The starting design was a 117-residue nanobody (VHH) directed at the NET domain of bromodomain-containing protein C631.02 from Schizosaccharomyces pombe.

Target sequence: RSLSVDIYPPITYEMQNELAEQCNYLSADQLSHVAEILRAALPHLRNTDEIEIDVSAMPPDVFYKVYYYVCKGDEIGAEAL

Starting nanobody: EVQLVESGGGLVQPGGSLTLSCAASGFTFSDYDMAWYRQAPGKKRELVAYIDTDGDKIYMKSVKGRFTISRDNAKNSVYLQMNSLRAEDTAVYYCAAEKRGEGKTYWGQGTLVTVSS

Structure prediction before any mutation:
């Protein structure tokens, strides 16, 4: 079954820059949560002890989860495992 | 009294390497996440690399593949191995410590790294 119709608004250069800038100021609790979002969304990270934060490489669904958490103070309606 | 003391900074040519060290005291080191930040003249401080209490690491894109963060809980120390240094890596590097749930970050005084021909 395909759910590829989950359409996110276009990600702008300004949004990417905002997230990249804000990632420099995250607390330990916030960094831990960003890592959870990334590992949950990107299965190949679940068996590694290293994560790279690269805003430009995030798939749209991952980008929006991180963006709303970091820049808007919200989590986009995700049921975390 | 919490202390974080960075060392290992200096002048190095592009392509060179340096190892930064940070010695910690005044808290239970194994309970704290550790990080390196850097601040270039006229710029805001930015995160470089982060290592949690379990040894899981986060790198910013600008340094991934060139820098390696590590910690040694027996020596109360965190390290940053910097390879393939570039002029844009020139900055004062700061060691930081934060325990989850406390909302407070402890900072060292910084060590200067200059990458220049």
């Amino acid at each position: 079954r395909s759910l590829s119709v989950d359409i996110y608004p276009p990600i702008t250069y300004e949004m990417q820059n905002e997230l990249a800038e804000q990632c420099n100021y995250l607390s330990a609790d916030q960094l831990s949560h960003v890592a959870e979002i990334l590992r949950a969304a990107l299965p190949h990270l679940r068996n590694t002890d290293e994560i790279e934060i690269d805003v430009s490489a995030m798939p749209p669904d991952v980008f929006y989860k991180v963006y709303y958490y970091v820049c808007k103070g919200d989590e986009i309606g995700a049921e975390a495992l | 009294e919490v202390q974080l003391v960075e060392s290992g900074g200096g002048l190095v040519q592009p392509g060179g390497s340096l190892t930064l060290s940070c010695a910690a005291s005044g808290f239970t080191f194994s309970d704290y996440d550790m990080a390196w930040y850097r601040q270039a003249p006229g710029k805001k401080r930015e995160l470089v690399a982060y290592i949690d209490t379990d040894g899981d690491k986060i790198y910013m894109k600008s340094v991934k593949g060139r820098f390696t963060i590590s910690r040694d809980n027996a020596k109360n120390s965190v390290y940053l191995q910097m390879n393939s240094l570039r002029a844009e890596d020139t900055a004062v590097y700061y060691c930081a410590a934060e325990k989850r749930g406390e909302g407070k970050t402890y900072w060292g005084q910084g060590t200067l790294v200059t990458v220049s021909s």

All structures and binding outcomes here were computational predictions, and none was measured. Residues are numbered sequentially along each chain, not by an antibody scheme.

The nanobody lay along a target strand, with the backbones of its K57, Y59 and K61 hydrogen bonding to target D49, I51 and I53. Salt bridges flanked this pairing: binder K57, K61 and K64 met target D49, D54 and E50, respectively, and binder D56 met target R39. Binder L47, Y50 and I58 gathered around L31 on a target helix, while CDR3 reached target S27, A28, D29 and S32. Each trial made two substitutions in the parent sequence, meaning the best design so far.

## Trial 1: Y50F and D56N

The CDR2 substitutions Y50F and D56N had a positive predicted effect and entered the parent sequence. Phenylalanine kept tyrosine's packing against target A28 and L31, and binder I58 gained contact with target A35. N56 gave up the salt bridge to target R39. Removing a hydroxyl beside nonpolar residues may have helped, although this pair alone could not assign the credit.

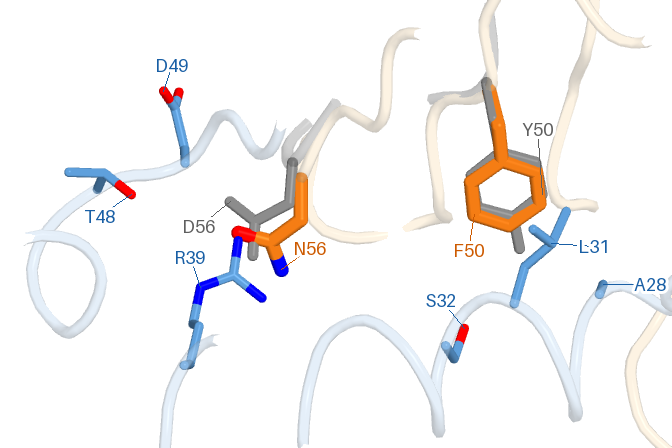
Y50F and D56N near target A28, L31, R39 and D49, with old side chains gray, new ones orange and target residues blue. In every panel, a dashed line is a polar contact in that particular model; only those that persist from model to model count as bonds in the text.

## Trial 2: N56D and K104R

Combining N56D in CDR2 with K104R in CDR3 was predicted to be neutral, leaving the parent sequence unchanged. The restored aspartate rested against target D49 without recovering its salt bridge, and neither residue at binder position 104 held a steady contact. This pointed toward Y50F as the source of the earlier gain.

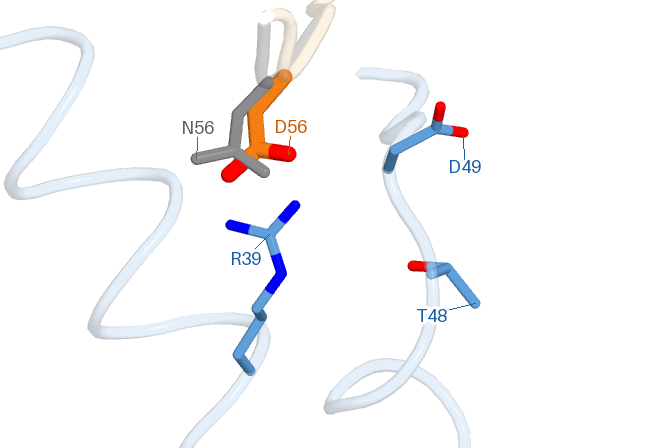
N56D beside target R39, T48 and D49.

## Trial 3: F50Y and N56S

For F50Y with N56S, the predicted effect was negative. Serine, like asparagine, only grazed the target. Tyrosine still met target A28 and L31, but binder I58 lost target A35, and binder L47 lost its backbone hydrogen bond to target N24. The returning hydroxyl may have shifted how the nanobody sat.

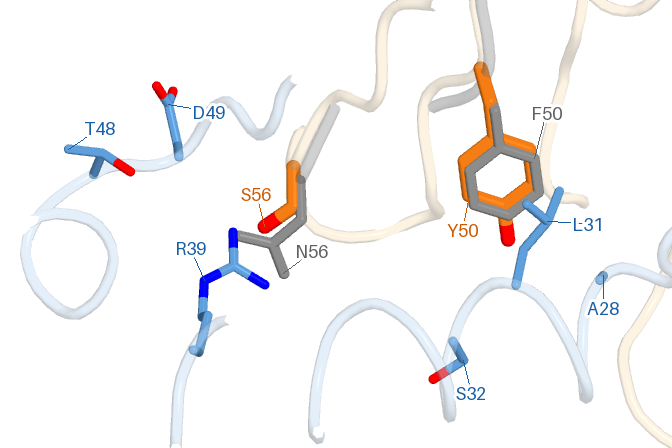
F50Y and N56S near target A28, L31, R39 and D49.

## Trial 4: K57R and E98H

K57R in CDR2 and E98H in CDR3 had a strongly negative predicted effect. Arginine kept lysine's contacts and added a salt bridge to target E50, while histidine hydrogen bonded to target D29 in place of the A28 backbone. Framework Y37 gained contacts, but binder K44 lost a salt bridge to target E21, and binder L47 its bond to target N24. New bonds apparently did not compensate for disturbance elsewhere.

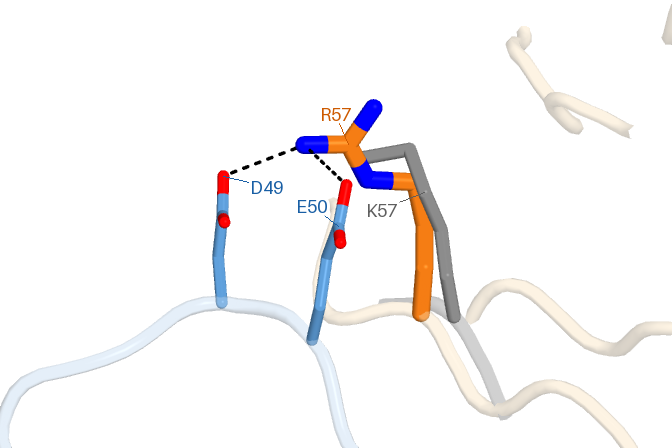
K57R beside target D49 and E50.

## Trial 5: K99R and K104R

The predicted effect of K99R and K104R, both in CDR3, was neutral. Neither position engaged the target steadily before or after, and both kept their positive charge, so the interface probably had little to respond to.

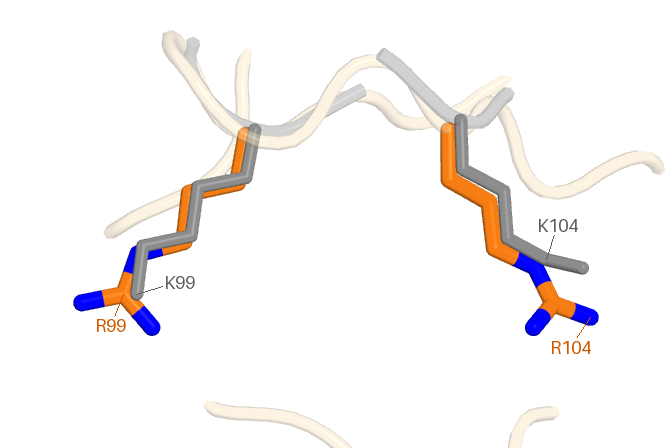
K99R and K104R, with no target residue close enough to draw.

## Trial 6: E98L and G103S

E98L and G103S in CDR3 gave a slightly positive predicted effect, and both were carried forward. Leucine stayed against target A28 but gave up glutamate's hydrogen bond there and its contact with target S27. Binder position 103 remained without a steady contact. A nonpolar side chain may have suited the alanine better than a charged one, though the two substitutions were not separated.

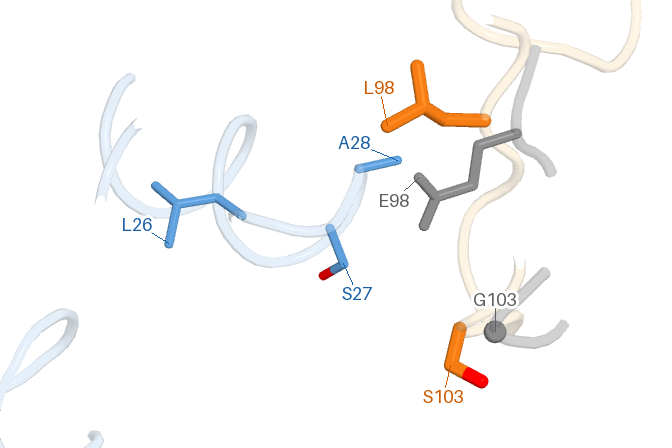
E98L and G103S with target L26, S27 and A28.

## Trial 7: N56D and K104R

On the updated parent sequence, N56D and K104R were neutral in the prediction. Aspartate again lay against target D49, and binder R104 found no stable partner. Binder R100 lost its hydrogen bond to target S32 at no evident cost, suggesting that this bond was dispensable.

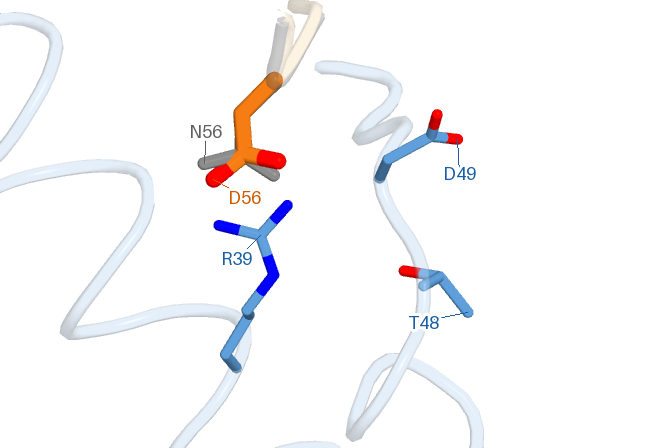
N56D near target R39, T48 and D49.

## Trial 8: F50L and L98M

Pairing F50L with L98M had no clear predicted effect. The smaller binder L50 only brushed target L31, while M98 in CDR3 reached target S27 as well as A28. Either the aromatic ring was unnecessary, or added packing, including binder I58 against target I51, offset its loss.

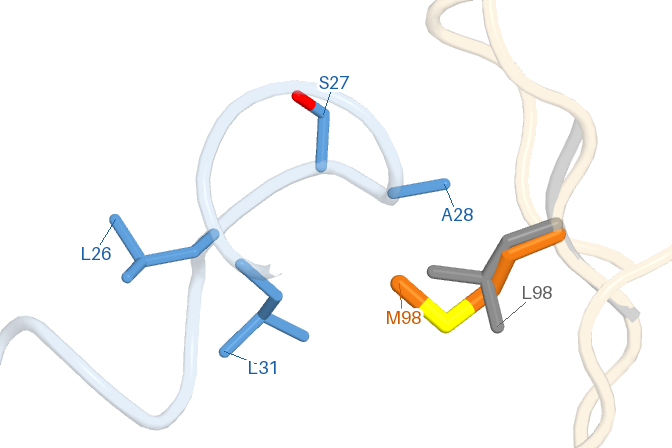
L98M beside target L26, S27, A28 and L31.

## Trial 9: K57H and R100L

With K57H and R100L, the predicted effect was strongly negative. Histidine preserved the backbone pairing but lost the salt bridge to target D49. In CDR3, leucine still touched target A28 and D29 but could not hydrogen bond to S32. Since losing that bond had been tolerated, removing a charge beside the acidic strand seemed the likelier cause, though binder L47 and F50 also lost packing.

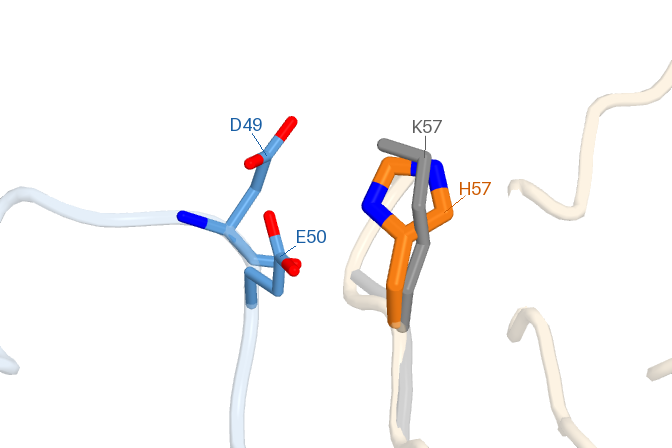
K57H next to target D49 and E50.

## Trial 10: F50Y and L98E

The reversions F50Y and L98E produced a large negative predicted effect. Glutamate regained its hydrogen bond to the target A28 backbone, and tyrosine kept the ring's contacts. As in trial 3, however, binder L47 lost its bond to target N24 and binder I58 left target A35, strengthening the case against tyrosine here.

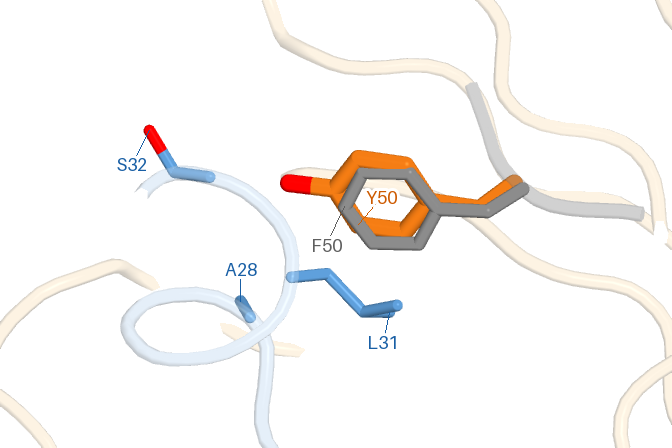
F50Y with target A28, L31 and S32.

## Trial 11: K57A and K99R

K57A together with K99R was negative in the prediction. Alanine retained the backbone hydrogen bonds but lost the salt bridge to target D49 and the packing against E50. Binder position 99 stayed marginal, and K99R had been tolerated in trial 5, so the missing K57 side chain probably explained the decline.

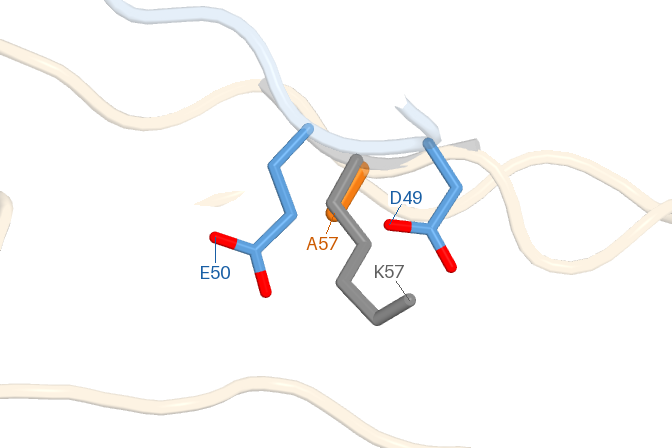
K57A beside target D49 and E50.

## Trial 12: K57N and L98F

A strongly negative predicted effect followed K57N and L98F. Asparagine kept the strand pairing and contact with target E50, but had no charge to offer D49. Phenylalanine met target A28 as leucine had, while nearby binder R100 lost target D29 and S32. Both the lost charge and the added bulk may have contributed.

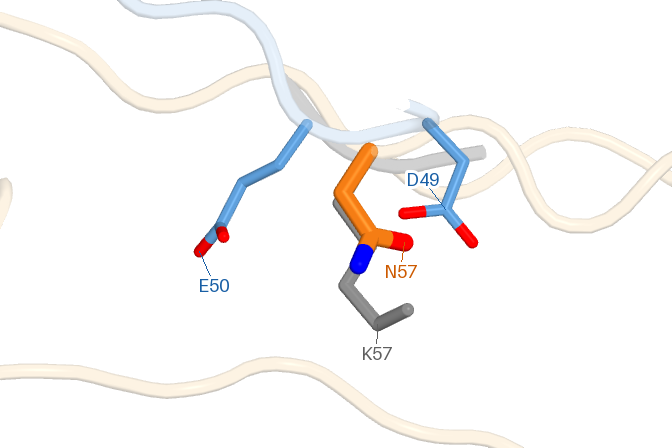
K57N near target D49 and E50.

## Trial 13: R100F and G101R

The adjacent CDR3 substitutions R100F and G101R had a negative predicted effect. Phenylalanine kept only the contact with target D29, and binder R101 merely repeated glycine's backbone hydrogen bond to that residue. Binder positions 98 and 100 both lost target A28, suggesting that the loop sat less snugly.

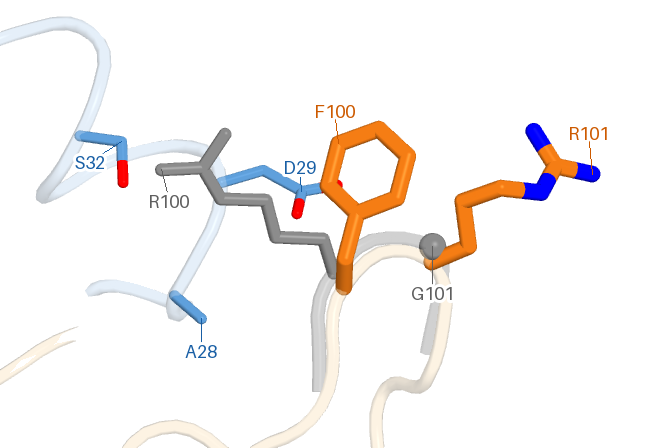
R100F and G101R with target A28, D29 and S32.

## Trial 14: K57H and Y59K

For K57H and Y59K in CDR2, the prediction was strongly negative. The backbone pairing survived, and binder K59 and K64 formed salt bridges to target E50 and E52, respectively, but histidine lost the bridge to target D49. Positive charge farther along the strand appeared unable to stand in for binder K57.

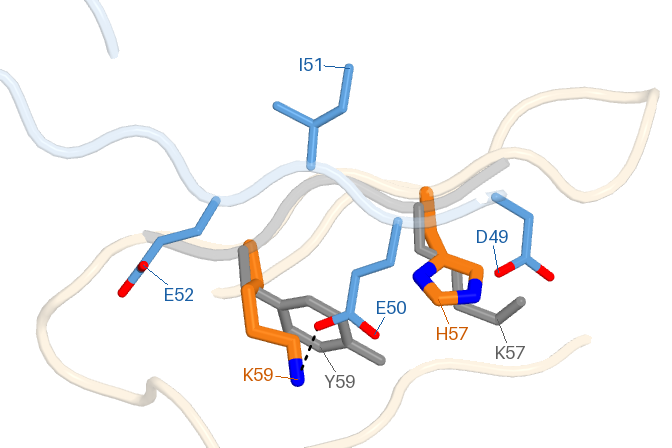
Y59K and K57H along target D49, E50, I51 and E52.

## Trial 15: G55H and N56Y

Introducing G55H and N56Y into CDR2 had a neutral predicted effect. Histidine, like glycine, hardly reached target D49. Tyrosine did far more than asparagine, hydrogen bonding to target R39 and lying against R39, D49, E50 and I51, while binder L98 lost target A28. A richer set of contacts did not mean stronger predicted binding.

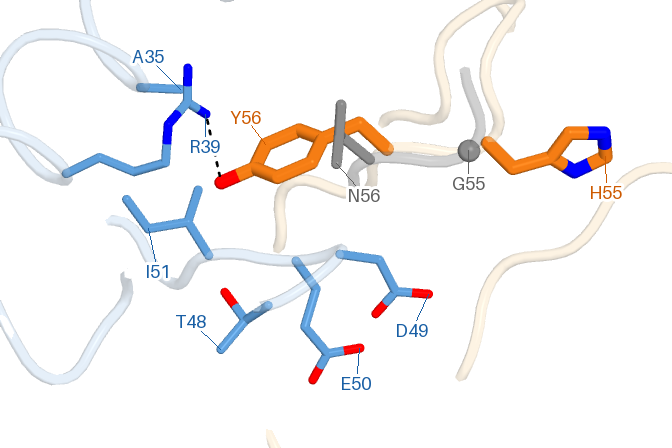
N56Y and G55H near target R39, D49, E50 and I51.

## Trial 16: Y59W and R100K

The predicted effect of Y59W with R100K was negative. Tryptophan kept the backbone pairing and extended its packing from target E50 to I51 and E52. Lysine stayed on target A28 and D29 without the bond to S32, a loss tolerated before. The contacts did not explain this result.

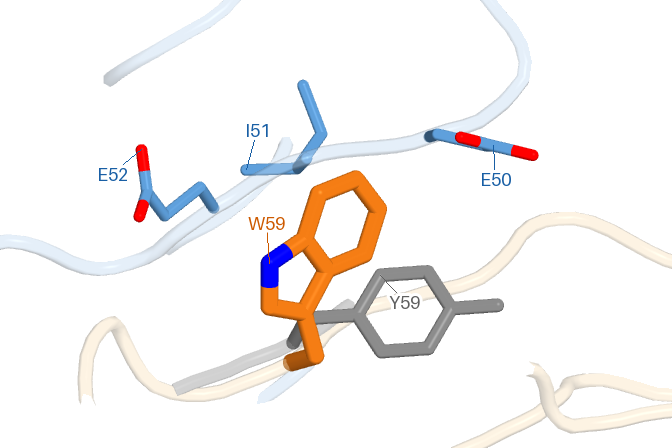
Y59W beside target E50, I51 and E52.

## Trial 17: K104R and T105K

K104R and T105K in CDR3 had a positive predicted effect, and both joined the parent sequence. Where threonine had made no steady contact, the longer lysine hydrogen bonded to the backbone of target L26, presumably at its carbonyl oxygen. Binder R104 still had no partner and had appeared in three neutral pairs, making T105K the likelier contributor.

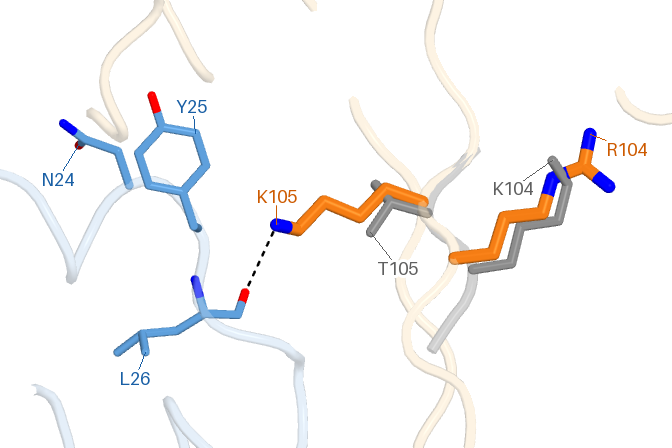
T105K and K104R with target N24, Y25 and L26.

## Trial 18: F50H and R100T

F50H and R100T came out neutral in the prediction. Histidine kept target L31 but lost A28, and the short threonine only skimmed target A28 and D29. Binder K105 gained a hydrogen bond to the target Y25 backbone, which may have helped balance the lost packing.

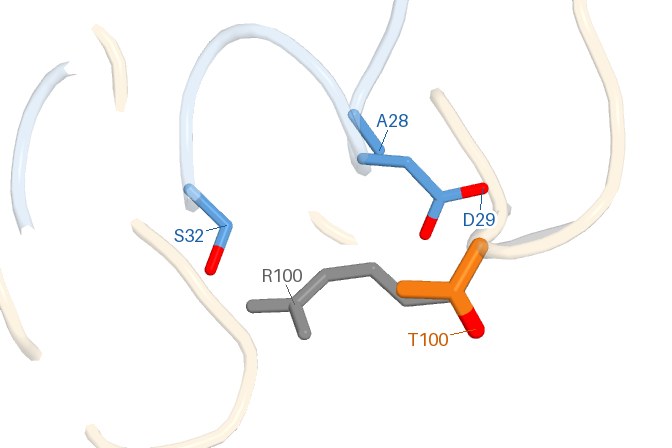
R100T near target A28, D29 and S32.

## Trial 19: L98M and R100Y

With L98M and R100Y, the predicted effect was neutral, and the parent sequence stood. Methionine sat more loosely by target A28 than leucine had, and tyrosine kept target D29 while losing A28 and S32. This part of CDR3 appeared to tolerate some variety.

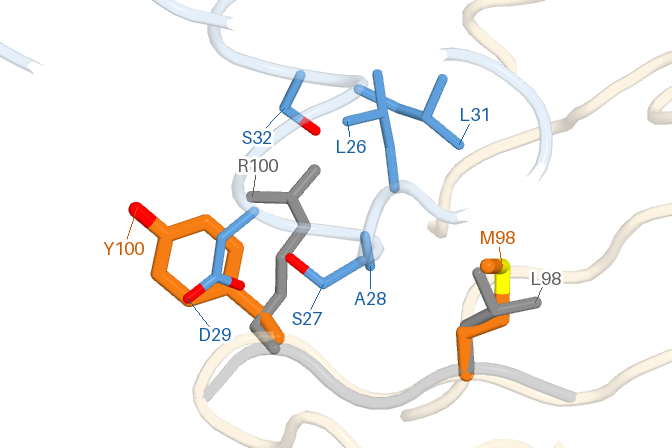
L98M and R100Y with target S27, A28, D29 and S32.

## The resulting design and what the target favored

The best design came from trial 17 and carried Y50F, D56N, E98L, G103S, K104R and T105K. Relative to the start, their combined predicted effect was strongly positive, and the interface was modelled with confidence.

Final nanobody: EVQLVESGGGLVQPGGSLTLSCAASGFTFSDYDMAWYRQAPGKKRELVAFIDTDGNKIYMKSVKGRFTISRDNAKNSVYLQMNSLRAEDTAVYYCAALKRGESRKYWGQGTLVTVSS

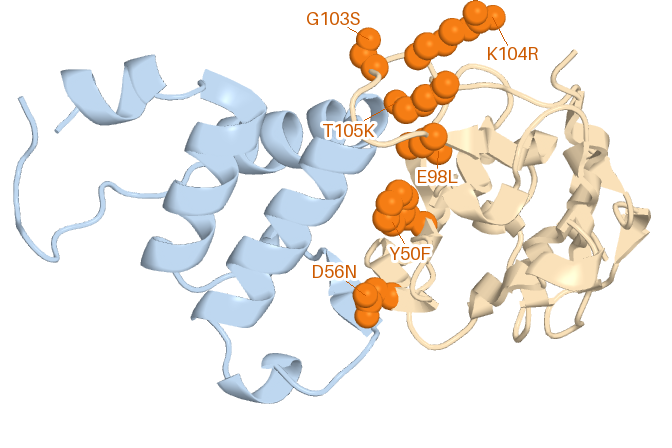
The final complex, with the target pale blue, the binder pale orange and side chains that differ from the start as orange spheres.

The predictions favored a binder that paired its backbone at positions 57, 59 and 61 with the target strand and met the surrounding acidic residues with K57, K61 and K64. Lysine at 57 had the strongest support, since every pair that replaced it did worse, even with arginine. Both pairs replacing binder Y59 also did worse, while K61 and K64 were never varied.

Around target A28 and L31, the predictions favored nonpolar packing from binder L47, F50, I58 and L98. Leucine or histidine at 50 and methionine at 98 were tolerated, whereas tyrosine at 50 and rings at 98 were tried only in losing pairs. Lysine at binder position 105, long enough to reach the target L26 backbone, appeared useful, and positions 56 and 104 were permissive. Above all, the predictions argued against restoring binder Y50, giving up K57, or accepting a substitution simply because it added contacts.